# Substitutions in an antibody Fv against a polyketide cyclase

The target is a polyketide cyclase from Terasakiella.

Target sequence: MYVNSKSLTVNVSAEKLFNFLSTPENLPKWAINYCHSIQKDGDVYRIHGPMGESYFHIKADAQSGVIDMYGGSSKDTLHPFPSRVVTLPDGSAHLTMTCVMMEDLSEDDIKKLEQSFAEEFDMLRQQVTA

Starting Fv, numbered sequentially along each chain: VH: EVQLVESGGGLIQPGGSLRLSCVVSGFIFLLSAISWIRQAPGKGLEWVSVIRYGNVTKYADSVKGRFTISRDSSQNTLYLQMNSLRAEDTAVYYCARDKPPFDAWGQGTLVTVSS VL: DIQMTQSPSPLSASVGDRVTITCQASQDINNFLNWYQQKPGKAPKLLIHDASTLHAGVPSRFSGSGSGTDFTFTISSLQPEDIATYYCQQYDEYPRTFGGGTKVEIK

This is the structural model for those sequences.
């Protein structure tokens, strides 16, 4: 099992970052190593991506800044990818996000995965600051 | 650098078995969807099988029950076990990363099924 | 299964000509369509994904358009190195299916 918690600070309002992240159609704009394309399918979304076809759903609460992203290969067995956006004292936004993978990963695969996450967070920064 | 290298092709009699290998590098194999795609001589491209995250597999109807896709993540190697081979299975077999565009391909390995 | 009907096949053109290849899907596939180039003895090479987006490093003379069931691939000015077979491919569902291919030859 692999667990990684990542964070991002960006000089935009927490509202702007929250609204961008909580909009499923924005996923392929930043999560480029997870989501190639996304399409609404009833109450959930269907993703085509590097890991195959999956279903995707967001439960978000603007008051708390909580964004729970759910993904999985079956509509009935979605796993949460919890995140939260908060406002820092200087007015900037701070995101925390936790990723859980059930597989045992080699040290080399862990390095590639962490580089992949860093790349996606760089894309996220670019999207919200443009 | 993303690379995929197929091997294991050759000449086999109808009804025989053959195992193809595809060694990959430059991406996280365990977390990737990878397909076998074949091309009969002078013909178009035909998708054969995919393996993806969680060892979820799918097969074209033309090979279902005869071919088995698998992988060994410790060796970064994808396999295609081909049983009960037929003349119509004669093709160059490619492995390709399914992003879903097939954005990286191996060079292919030729399988000839002939008496 | 989604059937992909590609035309013309084959196609002859002169250097500098505008070349147009069409691809029709048997059902609505949104923009989930890719175009590949294949030269003899080589693996296919991705040119365009999602109907109209050029893959990195692909020359701008290549373009794609369409959505739903009808798709078009265009070479604005054919070059000698563009002699190849071109395939469309849908990724809306498995099995992934390809068009029959269009061999582009110099007149």
């Amino acid at each position: 099992m692999y667990v990684n918690s990542k964070s991002l600070t960006v000089n935009v309002s927490a509202e702007k970052l929250f609204n961008f992240l909580s909009t499923p159609e924005n996923l392929p704009k930043w999560a480029i190593n997870y989501c190639h394309s996304i399409q609404k399918d009833g109450d959930v979304y269907r993703i085509h991506g590097p890991m195959g076809e999956s279903y995707f759903h967001i439960k978000a609460d603007a008051q708390s800044g909580v964004i729970d992203m759910y993904g999985g290969s079956s509509k009935d067995t979605l796993h949460p990818f919890p995140s939260r956006v908060v406002t820092l004292p200087d007015g900037s936004a701070h995101l925390t996000m936790t990723c859980v993978m059930m597989e045992d990963l080699s040290e080399d695969d862990i390095k590639k995965l962490e580089q992949s996450f860093a790349e996606e967070f760089d894309m996220l920064r670019q999207q919200v600051t443009a | 650098e993303v690379q995929l290298v197929e091997s294991g092709g050759g000449l086999i009699q109808p009804g025989g078995s053959l195992r193809l290998s595809c060694v990959v590098s430059g991406f996280i194999f365990l977390l990737s969807a990878i397909s076998w795609i074949r091309q009969a001589p002078g013909k178009g491209l035909e998708w054969v099988s995919v393996i993806r995250y969680g060892n979820v597999t799918k097969y074209a109807d033309s090979v279902k029950g005869r071919f088995t896709i698998s992988r060994d993540s410790s060796q970064n190697t994808l396999y295609l076990q081909m049983n009960s081979l037929r003349a119509e299975d004669t093709a160059v077999y490619y492995c390709a990363r399914d992003k879903p565009p097939f954005d990286a391909w191996g060079q292919g390995t030729l399988v000839t099924v002939s008496s | 299964d989604i059937q992909m009907t590609q035309s013309p096949s084959p196609l002859s053109a002169s250097v500098g000509d505008r070349v147009t290849i069409t691809c029709q899907a048997s059902q609505d596939i949104n923009n989930f369509l890719n175009w590949y180039q294949q030269k003899p003895g080589k693996a296919p090479k991705l040119l365009i994904h999602d109907a109209s987006t050029l893959h990195a490093g692909v020359p701008s003379r290549f373009s794609g358009s369409g959505s739903g069931t009808d798709f078009t691939f265009t070479i604005s000015s054919l070059q000698p190195e563009d002699i190849a077979t071109y395939y469309c491919q849908q990724y809306d569902e498995y099995p992934r299916t390809f068009g029959g291919g269009t061999k582009v030859e110099i007149k």

All structures and binding effects described here are computed predictions, not measurements.

## Step 1: light D50L

Where light D50L is made, predicted affinity falls sharply from the starting baseline. In CDR-L2, D50 hydrogen-bonds to target H36 and rests against it. Leucine cannot form that bond and finds no stable contact, suggesting that this histidine prefers a polar partner.

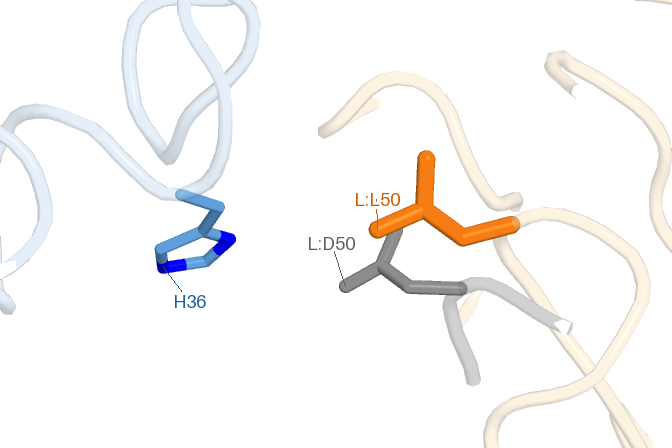
Light D50L near target H36, with the old side chain gray, the new one orange and the target blue. Each close-up shows one of several predicted models, with close polar atoms joined by dashes; the text follows the consensus of the predictions, so the two can differ.

## Step 2: heavy G26E/L31Y

The heavy G26E/L31Y variant is predicted to bind worse. In CDR-H1, position 26 makes no lasting contact either way. Position 31 keeps target M51 but trades M101 for L113, while heavy I28 loses target D109. Tyrosine may be too bulky for this hydrophobic patch, though either substitution could be responsible.

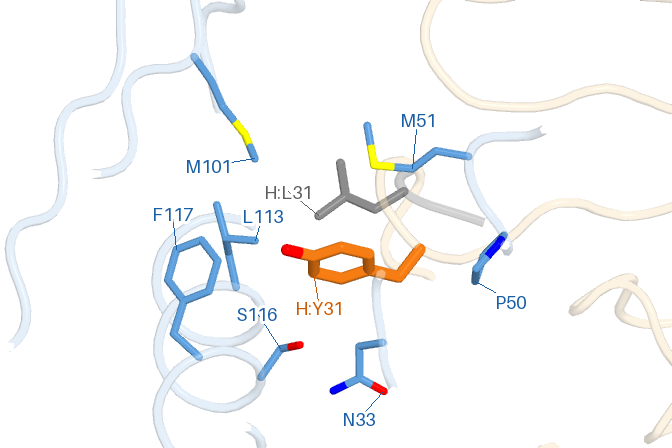
Heavy L31Y, with the old binder overlaid on the new pose, near target M51, M101 and L113.

## Step 3: heavy L30A

Carrying heavy L30A, the binder improves in predicted binding and becomes the baseline. In CDR-H1, L30 leans on target E103, whereas alanine only grazes E103 and L105. Heavy L31 picks up both residues, and heavy Y53 gains target M101 while losing a hydrogen bond to E103. Trimming one side chain may let its neighbors settle closer.

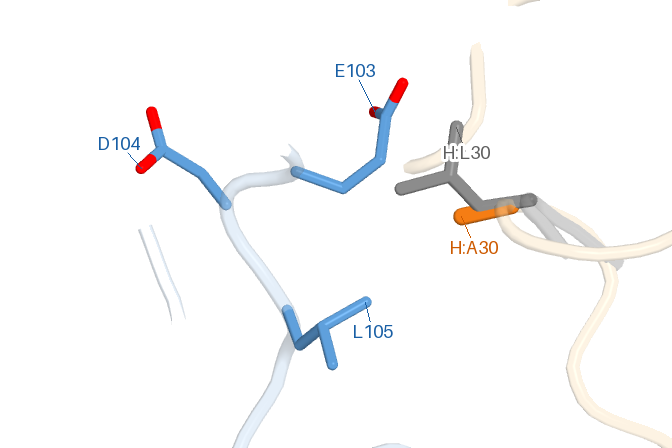
Heavy L30A beside target E103, D104 and L105.

## Step 4: heavy L31F

With heavy L31F, the prediction is weaker binding. This CDR-H1 position keeps target M101, E103, L105 and L113 and adds M51, and light Y94 and R96 gain target E53. The added contacts do not explain the loss, although an aromatic ring may fit less comfortably than leucine.

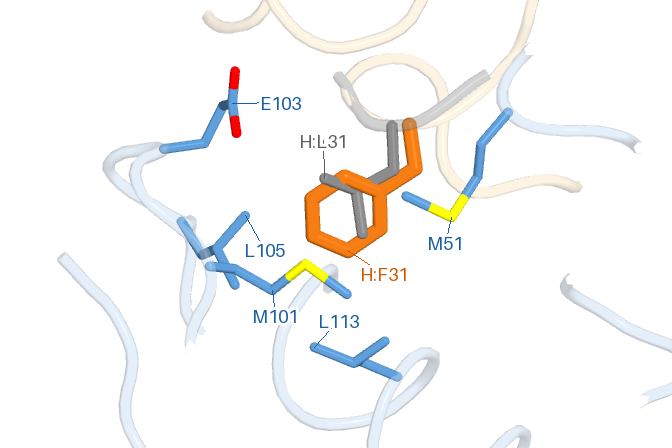
Heavy L31F among target M51, M101, E103, L105 and L113.

## Step 5: heavy A33Y

For the binder carrying heavy A33Y, modelled association is strongly disfavored relative to the baseline. In CDR-H1, A33 forms a backbone-to-backbone hydrogen bond with target P50. The variant cannot be placed reliably, so its contacts are unknown, but such a close approach plausibly leaves no room for tyrosine.

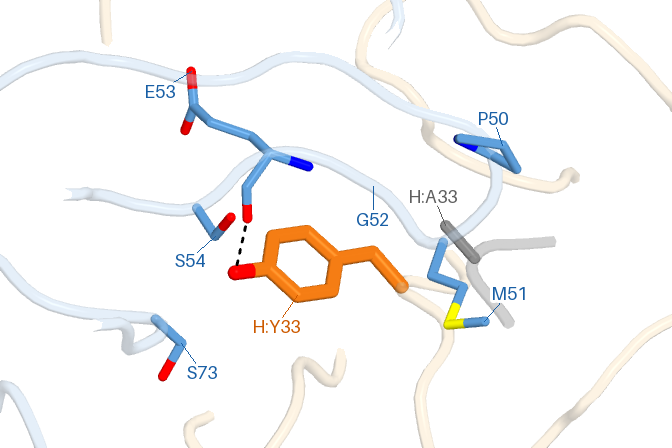
Heavy A33Y with target P50, M51 and G52.

## Step 6: heavy S32E/light Y91F

Where heavy S32E/light Y91F is introduced, computed affinity drops steeply. Heavy position 32, in CDR-H1, only brushes target P50 before and after. Light F91, in CDR-L3, contacts target H36 and H48 but lacks the hydroxyl that bonded to S37. Heavy Y53 also loses two hydrogen bonds to the target backbone. Either the new charge or the missing hydroxyl could be costly.

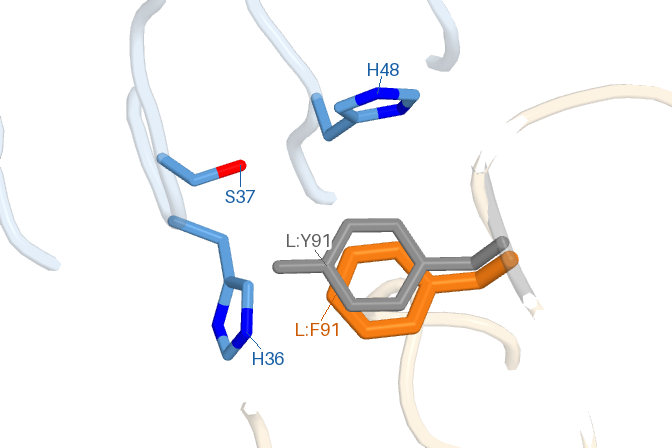
Light Y91F beside target H36, S37 and H48.

## Step 7: heavy A33N/Y53W

The heavy A33N/Y53W variant is predicted to bind far worse. In the baseline, heavy A33 bonds to target P50, while heavy Y53, in CDR-H2, lies against target M51, M101 and E103 and bonds to the M51 and M102 backbones. No trustworthy pose emerges for the variant. Enlarging either residue may spoil a close fit.

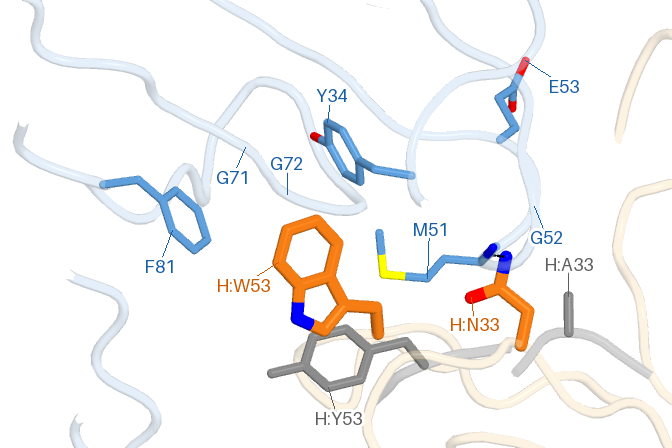
Heavy A33N/Y53W with target M51, G52 and E53.

## Step 8: light Y91R

Carrying light Y91R, the binder is severely impaired in predicted binding. Arginine stays against target H48 and hydrogen-bonds to it, replacing tyrosine's bond to S37. Despite gains in CDR-H2, heavy P101 and light D50 lose interactions with target H36, and light F32 loses target H48. A flexible, charged side chain seems to unsettle the packing around these histidines.

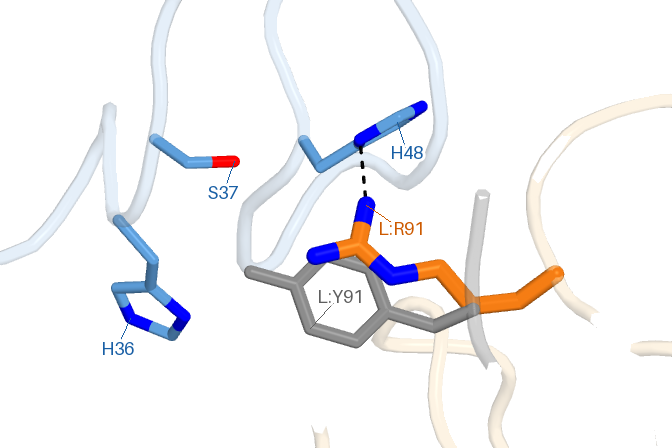
Light Y91R beside target H36, S37 and H48.

## Step 9: heavy P101F

With heavy P101F, the prediction is stronger binding, and the substitution joins the baseline. Both residues at this CDR-H3 position touch only target H36. Since the partner is unchanged, the gain may come from an aromatic ring covering the histidine more fully, or from a less constrained loop.

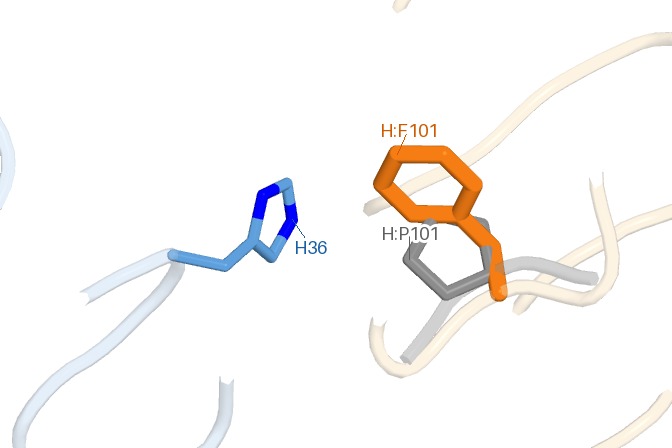
Heavy P101F next to target H36.

## Step 10: heavy F27V/R52L

For the binder carrying heavy F27V/R52L, modelled association is on par with the baseline, which stays. In CDR-H1, position 27 goes from skimming target D109 and K112 to a backbone hydrogen bond with K112. In CDR-H2, position 52 exchanges contact with target G52 and bonds to the M51 and E53 backbones for contact with S73. Gains and losses may cancel.

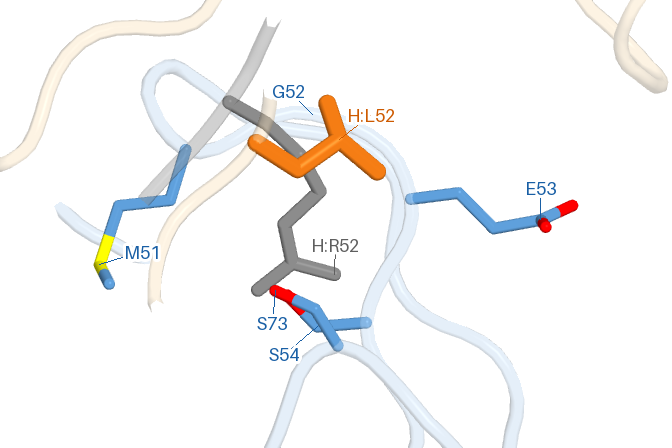
Heavy R52L near target M51, G52, E53 and S73.

## Step 11: heavy R52V

Where heavy R52V is made, predicted affinity is preserved, and the baseline stands. Valine still rests on target G52 but lacks arginine's bonds to the M51 and E53 backbones. Those bonds apparently bring little net benefit, perhaps because immobilizing a long side chain has its own cost.

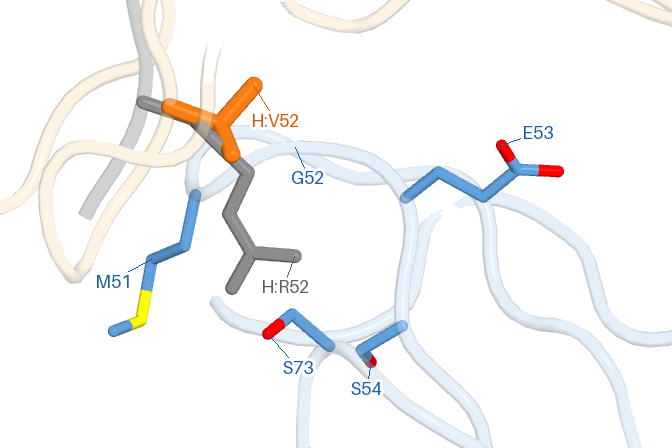
Heavy R52V near target M51, G52 and E53.

## Step 12: heavy R52E/light N30T

The heavy R52E/light N30T variant is predicted to bind better, and both substitutions enter the baseline. Heavy E52 keeps target G52 and the bond to the E53 backbone, losing the one to M51. Target E53 gains a salt bridge with heavy K58 and contact with light Y94. Light position 30, in CDR-L1, remains at the fringe of target Q39. The contacts point toward R52E, but neither substitution is tested alone.

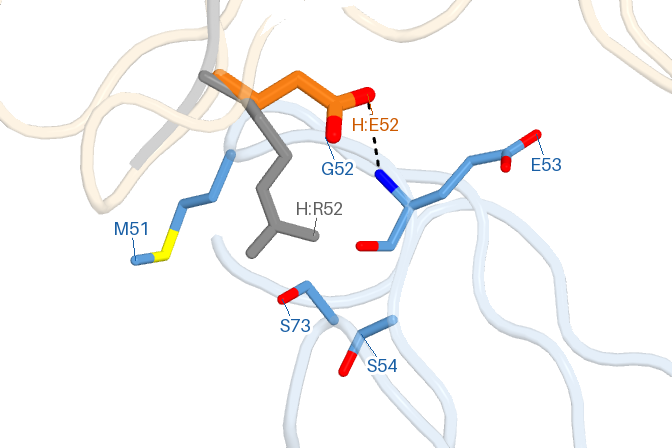
Heavy R52E near target M51, G52 and E53.

## Step 13: heavy P100E/light D92V

Carrying heavy P100E/light D92V, the binder is greatly impaired in computed binding. In CDR-H3, position 100 keeps target H48 but loses H36. In CDR-L3, valine gives up aspartate's salt bridge with target R46 and the backbone hydrogen bonds to R46 and H48, leaving only glancing contacts. The heavy K58 salt bridge also disappears. Both substitutions may contribute.

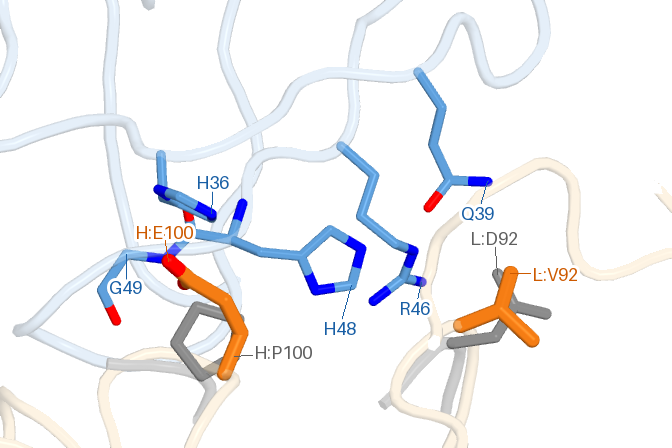
Heavy P100E/light D92V with target H36, Q39, R46 and H48.

## Step 14: heavy A33I/light D92W

With heavy A33I/light D92W, the prediction is much weaker binding. Isoleucine presses on target P50, M51 and G52 but loses the backbone bond to P50. Tryptophan lies against target Q39, abandoning R46 and H48, and the heavy K58 salt bridge breaks again. Added bulk seems a poor replacement for these polar links, though the two effects cannot be separated.

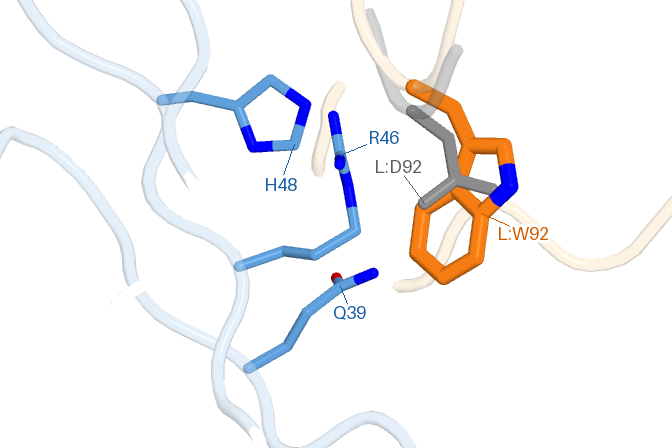
Light D92W near target Q39, R46 and H48.

## Step 15: light R96E

For the binder carrying light R96E, predicted association roughly matches the baseline, so R96 stays. Reversing this CDR-L3 charge removes a salt bridge with target E53 and leaves no persistent contact. Light Y91 also loses its backbone bond to target H48. Both interactions appear dispensable here.

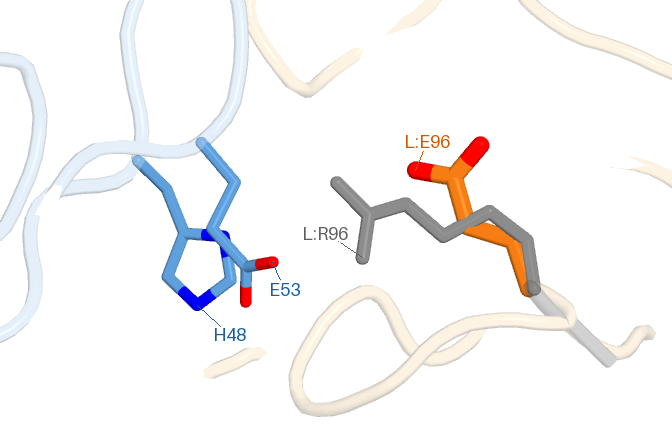
Light R96E with target H48 and E53.

## Step 16: heavy V56I

Where heavy V56I is made, computed affinity holds about level, and the baseline is unchanged. The extra carbon in CDR-H2 turns a marginal touch on target S73 into firmer contact, but covering a small polar residue probably offers little hydrophobic reward.

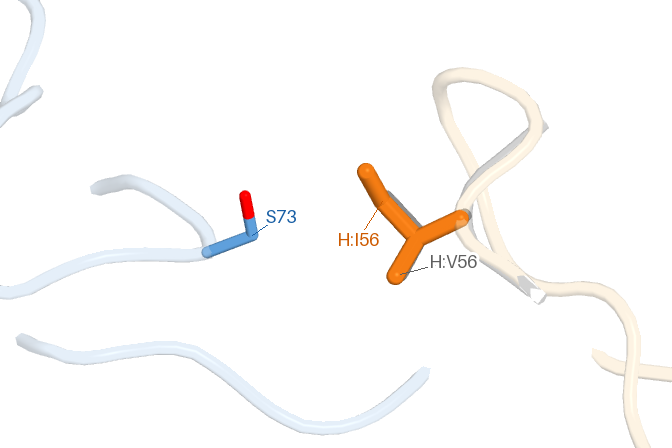
Heavy V56I beside target S73.

## The final design

The best design carries heavy L30A/R52E/P101F and light N30T. It is predicted to bind far better than the starting Fv, and its interface is modelled with confidence.

Final sequence: VH: EVQLVESGGGLIQPGGSLRLSCVVSGFIFALSAISWIRQAPGKGLEWVSVIEYGNVTKYADSVKGRFTISRDSSQNTLYLQMNSLRAEDTAVYYCARDKPFFDAWGQGTLVTVSS VL: DIQMTQSPSPLSASVGDRVTITCQASQDITNFLNWYQQKPGKAPKLLIHDASTLHAGVPSRFSGSGSGTDFTFTISSLQPEDIATYYCQQYDEYPRTFGGGTKVEIK

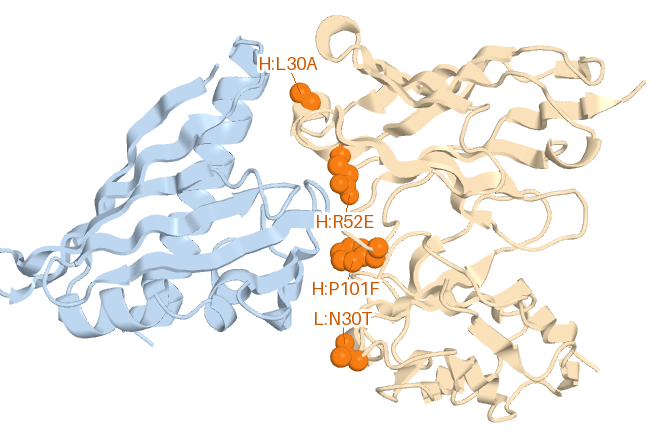
The final complex, with the target pale blue, the binder pale orange and side chains that differ from the start as orange spheres.

## What this target wants

Around target H36, R46 and H48, the predictions favor rings combined with specific polar partners. Light D50 and heavy F101 meet target H36, light F32 and Y91 and heavy P100 cover target H48, and light D92 pairs with target R46. Avoid leucine at light 50 and arginine at light 91. Keeping light D92 also looks prudent, although its replacements all come in pairs.

Along target P50 to E53, the predictions favor a close backbone approach, with a small alanine at heavy 33 and tyrosine retained at heavy 53. Every variant that enlarges heavy 33 fares far worse. Heavy 52 is more tolerant, with glutamate favored alongside light T30, while the substitutions at heavy 56 and light 96 matter little.

Against target M101, L105 and L113, the favored arrangement is aliphatic: heavy I28 and L31, with a small residue at heavy 30. Avoid aromatic bulk at heavy 31, even when it adds contacts.